Researcher: One lysine stands out at this site. It sits on a target helix with greasy neighbours, so a binder has to deal with both a positive charge and an oily surface. The target is L-lysine 2,3-aminomutase from Gammaproteobacteria, possibly one domain of it, and the binder is a 69-residue minibinder.
Target sequence: MLVTHINHANEIDAVFANKMAQLKKAGVVLLNQSVMLKGVNDNAQTLKRLSDKLFEYGILPYYLHLFDKVAGASHFYIEDEQAGEIYRELQRITSGYLVPKLAREIAKEPNKILKG
Starting binder: SNRILIVKYITKKGKIITYEYQMKDFTEEKADELYEEIRENGKLLLIAISGAGLSDVILKFTLRVQALQ

Co-folded model of the target and the binder:
Amino acid sequence: MLVTHINHANEIDAVFANKMAQLKKAGVVLLNQSVMLKGVNDNAQTLKRLSDKLFEYGILPYYLHLFDKVAGASHFYIEDEQAGEIYRELQRITSGYLVPKLAREIAKEPNKILKG
Amino acid sequence: SNRILIVKYITKKGKIITYEYQMKDFTEEKADELYEEIRENGKLLLIAISGAGLSDVILKFTLRVQALQ
Repeated sequence: MLVTHINHANEIDAVFANKMAQLKKAGVVLLNQSVMLKGVNDNAQTLKRLSDKLFEYGILPYYLHLFDKVAGASHFYIEDEQAGEIYRELQRITSGYLVPKLAREIAKEPNKILKG
Repeated sequence: SNRILIVKYITKKGKIITYEYQMKDFTEEKADELYEEIRENGKLLLIAISGAGLSDVILKFTLRVQALQ
């Protein structure tokens, strides 16, 4: 299986999409993990567009991680209450199969990050 | 900025081996060496890339290892 770390649909271009199509044809399972980032993808429509574009190229949205404010780039941090509201709206507007799993595990269970 | 590649495979005895590369350092020579190591010793579990960049070397490597399965 191959796991990508894409946070915005604009990261996906035609060159990347062609390479994903080759991997899919070869039977490689494709998953994506992302981080909810203030100023990048901090709204449900942007996250929906990412999920839809990933699926178009055969990539399943897997985890959506919450950014830990103790990390080295705290300007990306989103308060838990706001992040929860964004996620609930994402669930309302997005097919259940395309909603990634929301994870606090970056902060609560660091061994998930270390084990991959 | 820095593009990272992680490759995990499982040995015949069930041990998980993890390699981390900067993508710029994952040359065809290193890919060939890792392909032979996996072919001889185990099975691929996971390839993880940072961002949306996938080099032609990593693509070819992934296709070759997938064909082993």
How does the start meet that lysine, and how firm is the evidence?

Modeller: No laboratory affinity measurement backs any binding call here; structures and outcomes alike are computed. In the model, the lysine is K19. Binder D56 forms a salt bridge with it, the backbone of binder L54 hydrogen-bonds to it, and L59 rests against it. Binder strand 3 pairs with target residues M1 to H5, while helix 2 covers L23, A26 and V28.

Researcher: The first variant carries two replacements, I49L and D56W. I49, in strand 3, pairs through its backbone with target V3 and H5 and its side chain lies on T4. D56, at helix 2, holds the K19 salt bridge. What happens?

Modeller: The pair is predicted to be badly damaging, so the start remains the current lead. No reliable pose emerges, so there are no new contacts to read. Tryptophan cannot supply the negative charge that K19 loses, which may contribute, but the two replacements cannot be separated.

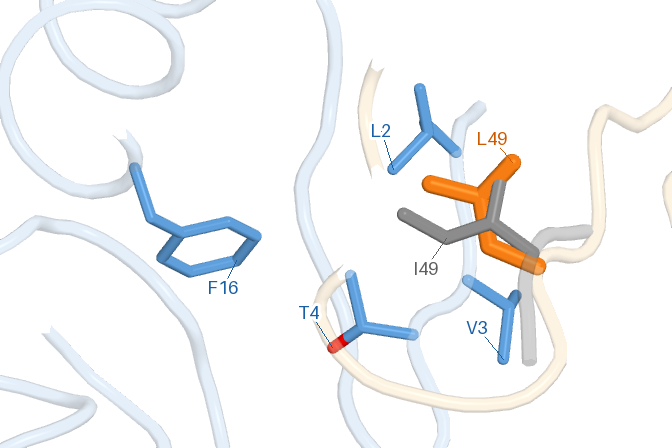
Close-up of I49L, with the old side chain gray, the new one orange and target residues L2, V3, T4 and F16 blue. These views use one predicted model apiece and draw its polar contacts as dashes; the text follows the consensus of the predictions, so the two can differ.

Researcher: Now Q66N, on helix 2. The Q66 side chain hydrogen-bonds to the backbone of target A26 and G27 and also lies against A26 and V28.

Modeller: Predicted affinity hardly moves, and the lead stays as it is. N66 keeps the hydrogen bond to A26 and the contact with V28 but loses the bond to G27, probably because its side chain is shorter. Nearby, binder T62 gains contact with V28, which may compensate.

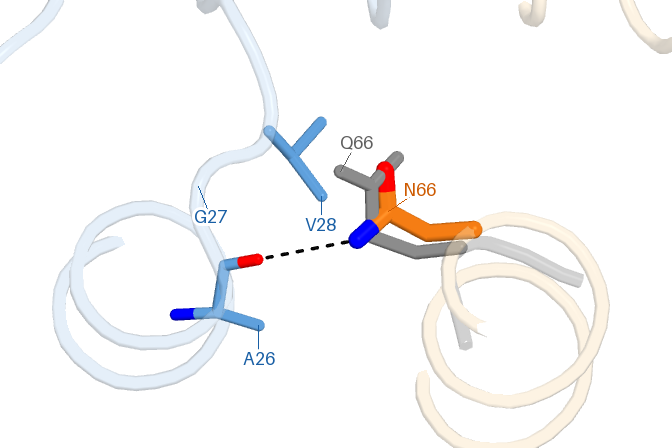
Close-up of Q66N beside target residues A26, G27 and V28.

Researcher: What about G51L? G51 is in the loop after strand 3, and its backbone pairs with that of target H5.

Modeller: Predicted binding is far weaker, and G51 stays. L51 reaches target I6 and E11, but the backbone pairing with H5 disappears. A bulky side chain probably doesn't fit here without disturbing that pairing.

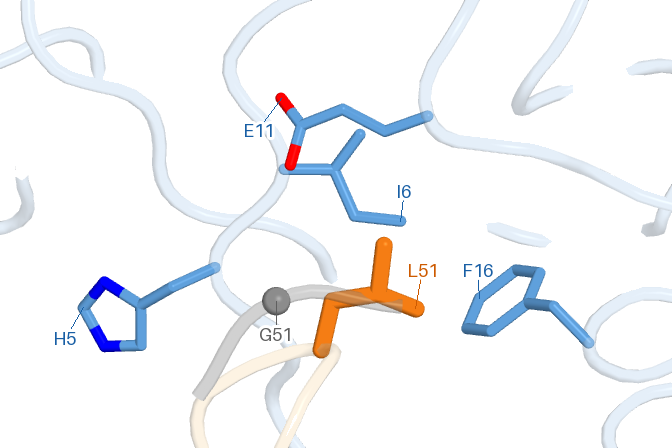
Close-up of G51L beside target residues H5, I6, E11 and F16.

Researcher: The next variant combines K8P and Q66R. K8, in strand 1, has no steady contact with the target; Q66 makes the A26, G27 and V28 contacts already described.

Modeller: By the score it is far inferior to the current lead, which is kept. R66 still hydrogen-bonds to the backbone of A26 and touches A26, G27 and V28, and binder L54 gains F16. The contacts therefore don't explain the drop. Proline can disrupt a strand, so K8P is a suspect, though nothing here isolates it.

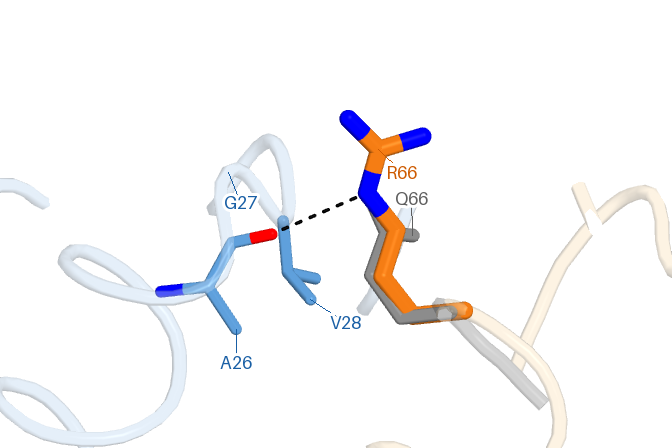
Close-up of Q66R beside target residues A26, G27 and V28.

Researcher: Back to the loop with a smaller side chain: G51S, where the glycine's backbone pairs with H5.

Modeller: This one is predicted to be damaging, and G51 remains. S51 only grazes H5, and the backbone pairing is gone. Even a small side chain may be more than this spot accommodates.

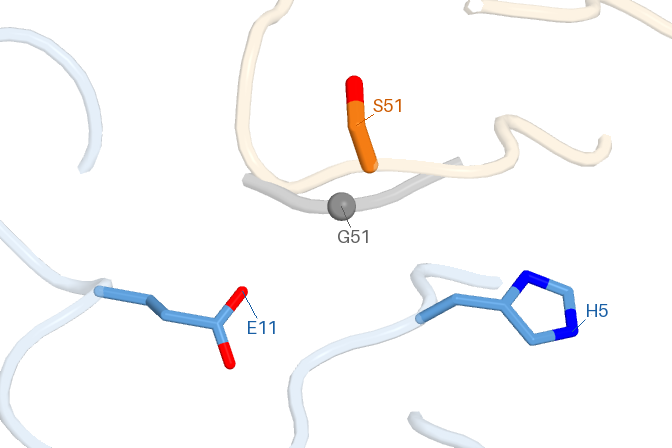
Close-up of G51S beside target residues H5 and E11.

Researcher: Next door is A52G. The A52 methyl sits in the same loop, against target I6, E11 and F16.

Modeller: Predicted affinity falls, so A52 is retained. G52 has no steady contact with the target, and neighbouring G51 loses its pairing with H5. Glycine has no side chain to fill the space and is more flexible, which could account for both losses.

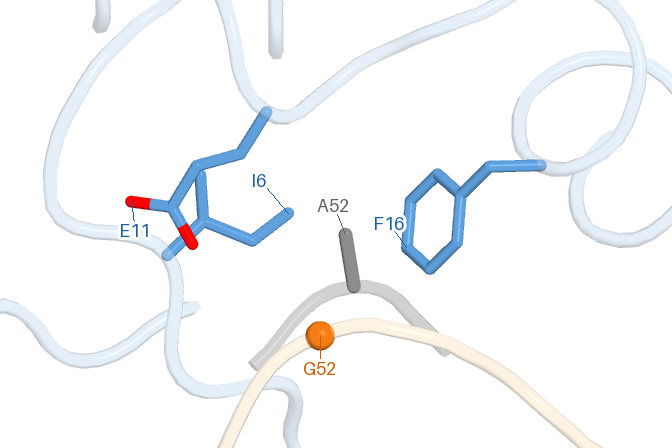
Close-up of A52G beside target residues I6, E11 and F16.

Researcher: Then I49H, in strand 3, where isoleucine pairs with V3 and H5 and covers T4.

Modeller: Predicted binding is much weaker, and the lead doesn't change. H49 keeps its pairing with V3 and its contact with T4, but its link to H5 goes, as does G51's. T62 gains V28, evidently not enough to make up for it. Histidine is more polar than isoleucine, which may suit this position poorly.

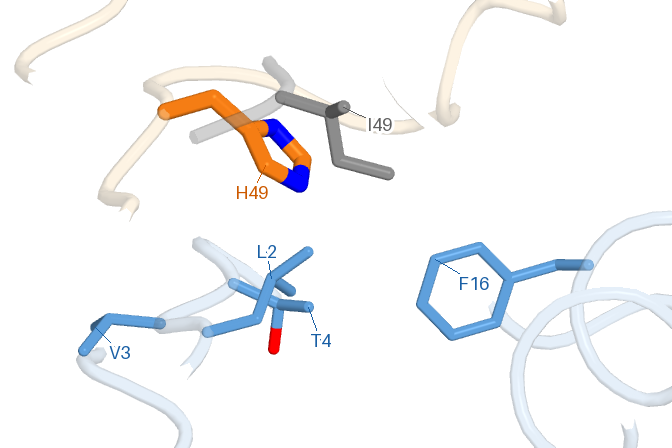
Close-up of I49H beside target residues L2, V3, T4 and F16.

Researcher: Now L54M. L54, in the loop before helix 2, lies against K19 and hydrogen-bonds to it through its backbone.

Modeller: The variant is superior by the score and becomes the current lead. M54 keeps the backbone bond and now touches L2, K19, M20 and L23, while I49 also gains L2. Methionine's long, flexible, greasy side chain probably helps it reach more of this surface.

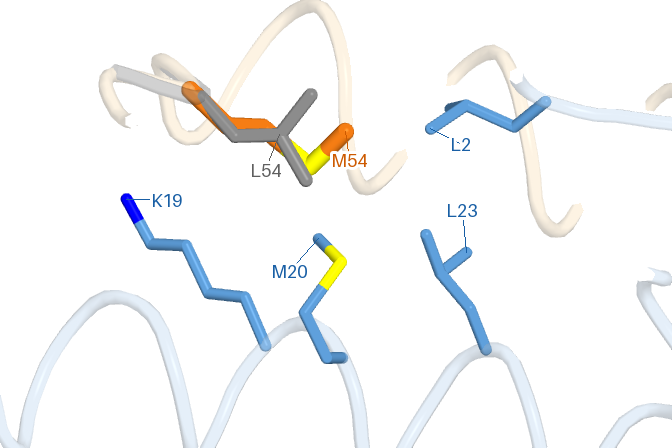
Close-up of L54M beside target residues L2, K19, M20 and L23.

Researcher: On that lead, L59A. L59, on helix 2, lies over target K19, Q22 and L23.

Modeller: A large fall in predicted affinity, so L59 stays. A59 makes only slight contact with K19 and L23, and binder L46 loses M1, although T62 picks up V28. Alanine is probably too small to cover this patch.

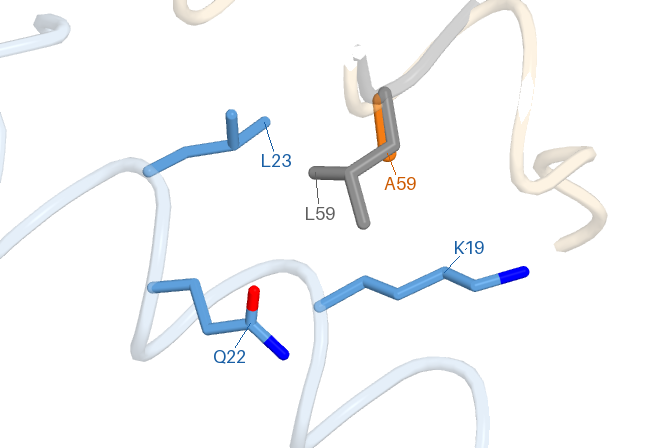
Close-up of L59A beside target residues K19, Q22 and L23.

Researcher: How does I47K do? I47, in strand 3, pairs through its backbone with M1 and V3, and its side chain rests on L2.

Modeller: It is predicted to be severely damaging, and I47 is kept. Without a reliable pose, no new contacts can be described. Lysine puts a positive charge where a greasy side chain met L2, a plausible but unproven cause.

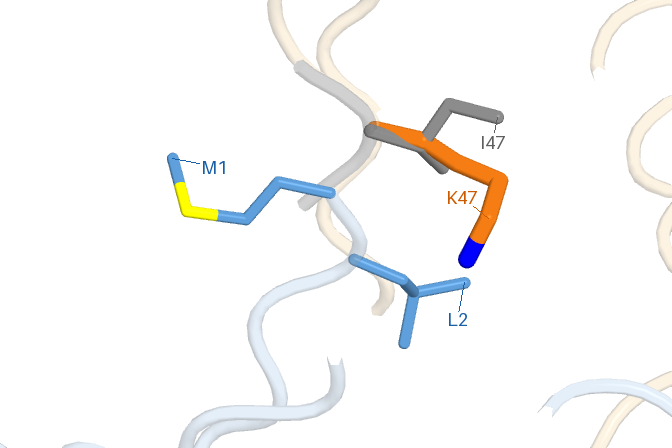
Close-up of I47K laid onto the earlier design's pose, beside target residues M1 and L2.

Researcher: And the opposite charge, I47E, together with S50D? S50, at the end of strand 3, only grazes H5.

Modeller: The pair is predicted to be tolerated, with no real change, and isn't carried forward. E47 keeps the backbone pairing with M1 and V3 and the contact with L2; D50 still only grazes H5. Charge alone therefore can't explain the lysine result. Its sign might, since M1 begins the chain and a free amino end is normally positive, but S50D clouds the comparison.

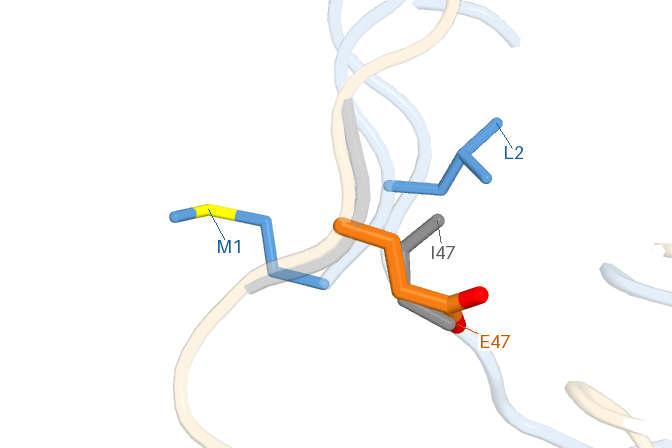
Close-up of I47E beside target residues M1 and L2.

Researcher: M54D puts an acid in the loop near K19, replacing the methionine that touches L2, K19, M20 and L23.

Modeller: By the score it is far inferior, and M54 stays. No dependable pose is available. An acid might seem to suit K19, but aspartate is short and charged, a poor substitute for methionine against L2, M20 and L23.

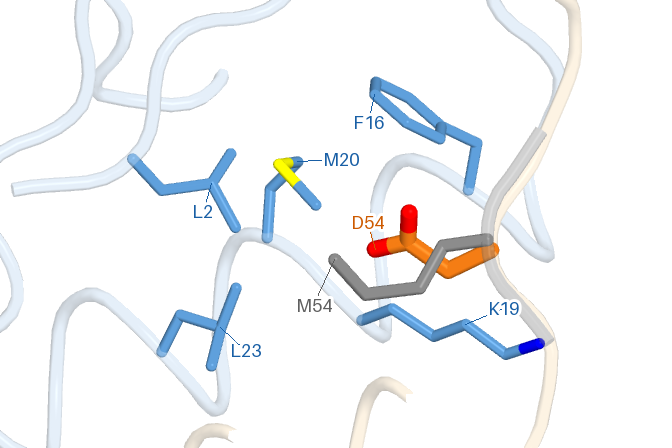
Close-up of M54D laid onto the earlier design's pose, beside target residues L2, F16, K19, M20 and L23.

Researcher: What does L46I do? L46, in strand 3, lies against M1 and V3.

Modeller: Predicted affinity is essentially unchanged, and the lead keeps L46. I46 holds on to M1 but loses V3. The two side chains are similarly greasy, which may be why the swap costs so little.

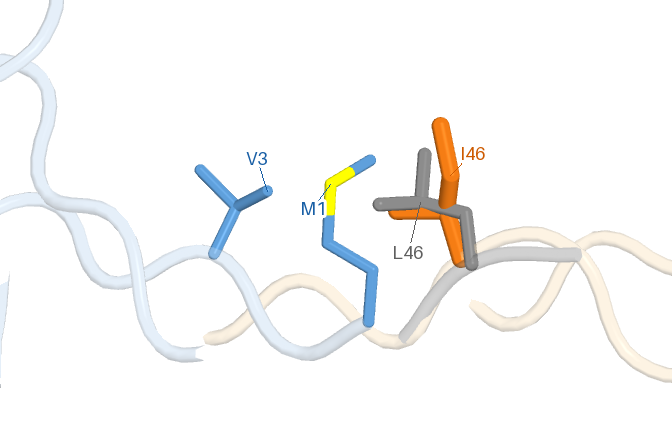
Close-up of L46I beside target residues M1 and V3.

Researcher: Another double: A48S with T62I. A48, in strand 3, lightly touches V3 and H5; T62, on helix 2, sits against L23.

Modeller: Predicted binding is stronger, and both replacements enter the current lead. S48 makes only light contact with L2, V3 and H5, while I62 still lies on L23. Isoleucine offers L23 a greasier surface than threonine, a likely benefit, but the gain can't be assigned to either replacement alone.

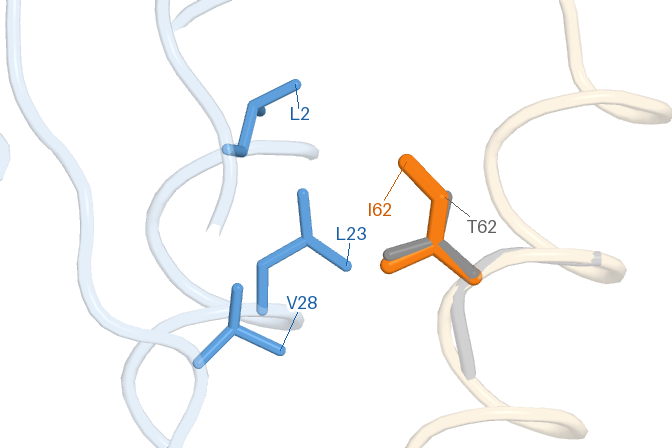
Close-up of T62I beside target residues L2, L23 and V28.

Researcher: On the new lead, A52K. The loop alanine touches I6, E11 and F16.

Modeller: Predicted affinity falls, and A52 remains. K52 keeps only E11, and I49 loses F16. Lysine's attraction to an acid apparently doesn't repay the lost greasy contacts.

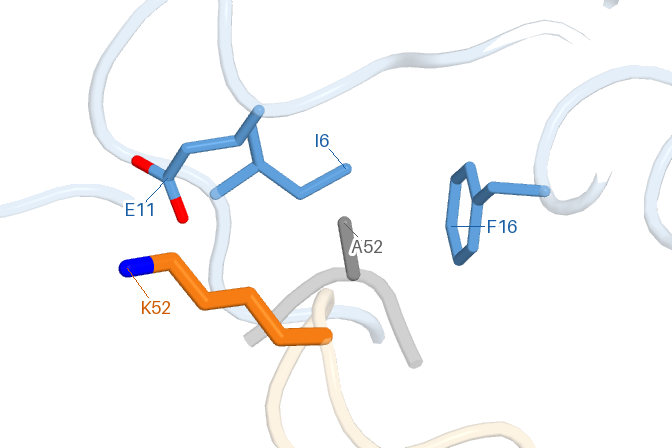
Close-up of A52K beside target residues I6, E11 and F16.

Researcher: L45A is next, in strand 3, where leucine only brushes M1.

Modeller: It is predicted to be neutral, and the lead keeps L45. A45 brushes M1 just as lightly. With so little contact to lose, trimming the side chain probably matters little.

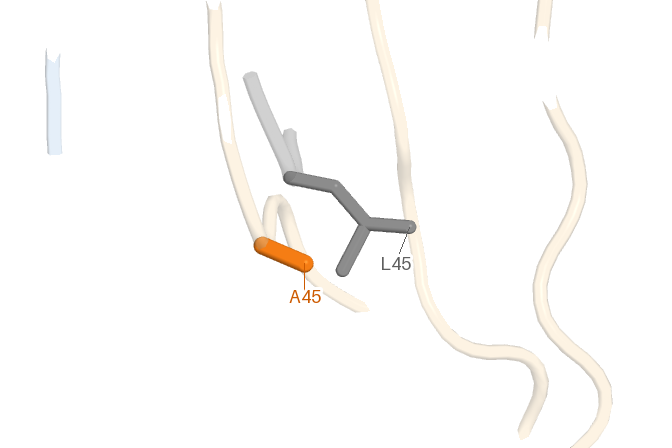
Close-up of L45A, where no target residue is close enough to be drawn.

Researcher: A52Q tries a polar, uncharged side chain in place of the alanine on I6, E11 and F16.

Modeller: The variant is inferior by the score, so alanine stays. Q52 touches only E11, and G51 loses its pairing with H5. A longer, polar side chain again seems to suit this spot less well than a small methyl.

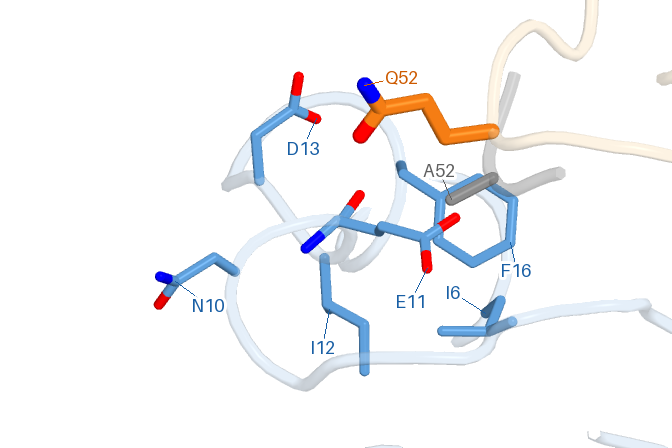
Close-up of A52Q beside target residues I6, N10, E11, I12, D13 and F16.

Researcher: And G53Y? G53 is in the same loop and barely meets F16.

Modeller: Predicted affinity rises, and Y53 joins the lead. Its contact with F16 remains slight, so the contacts don't explain the gain. An aromatic ring near another could help, but that is only a guess.

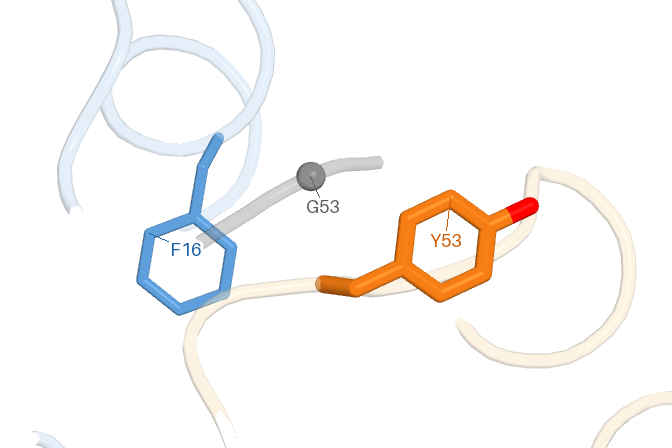
Close-up of G53Y beside target residue F16.

Researcher: Which design finishes best, and how does it compare with the start?

Modeller: The G53Y variant does, carrying L54M, A48S, T62I and G53Y. Its predicted binding is far stronger than the start's, with a confident modelled interface.
Final binder: SNRILIVKYITKKGKIITYEYQMKDFTEEKADELYEEIRENGKLLLISISGAYMSDVILKFILRVQALQ

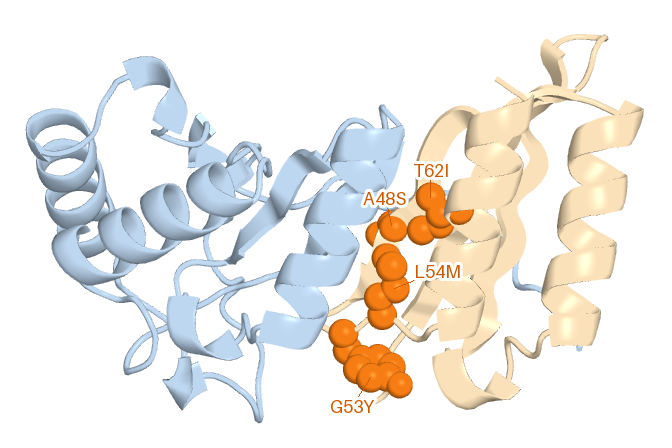
The whole final complex, with the target pale blue, the binder pale orange and the side chains that differ from the start shown as orange spheres.

Researcher: What, then, does this target want from a binder?

Modeller: The predictions favor a strand pairing with target M1 to H5, with isoleucine at 49. Position 47 accepts glutamate, at least alongside S50D, but not lysine. In the loop, they favor glycine at 51 and alanine at 52: side chains at 51 cost the H5 pairing, and glycine, lysine or glutamine at 52 loses contact with I6 and F16. Tyrosine at 53 helps for reasons the contacts leave open.

Around K19, they favor a long, greasy methionine at 54, not an acid, and a full-sized leucine at 59. D56 keeps its salt bridge in the final model, but its only replacement came with I49L, so its own worth is untested. Further along helix 2, isoleucine at 62 suits L23, though its gain is shared with A48S. Position 66 needs a polar side chain that can reach the backbone of A26; asparagine does about as well as glutamine, while arginine was seen only with K8P. Positions 45 and 46 tolerate the modest changes tried.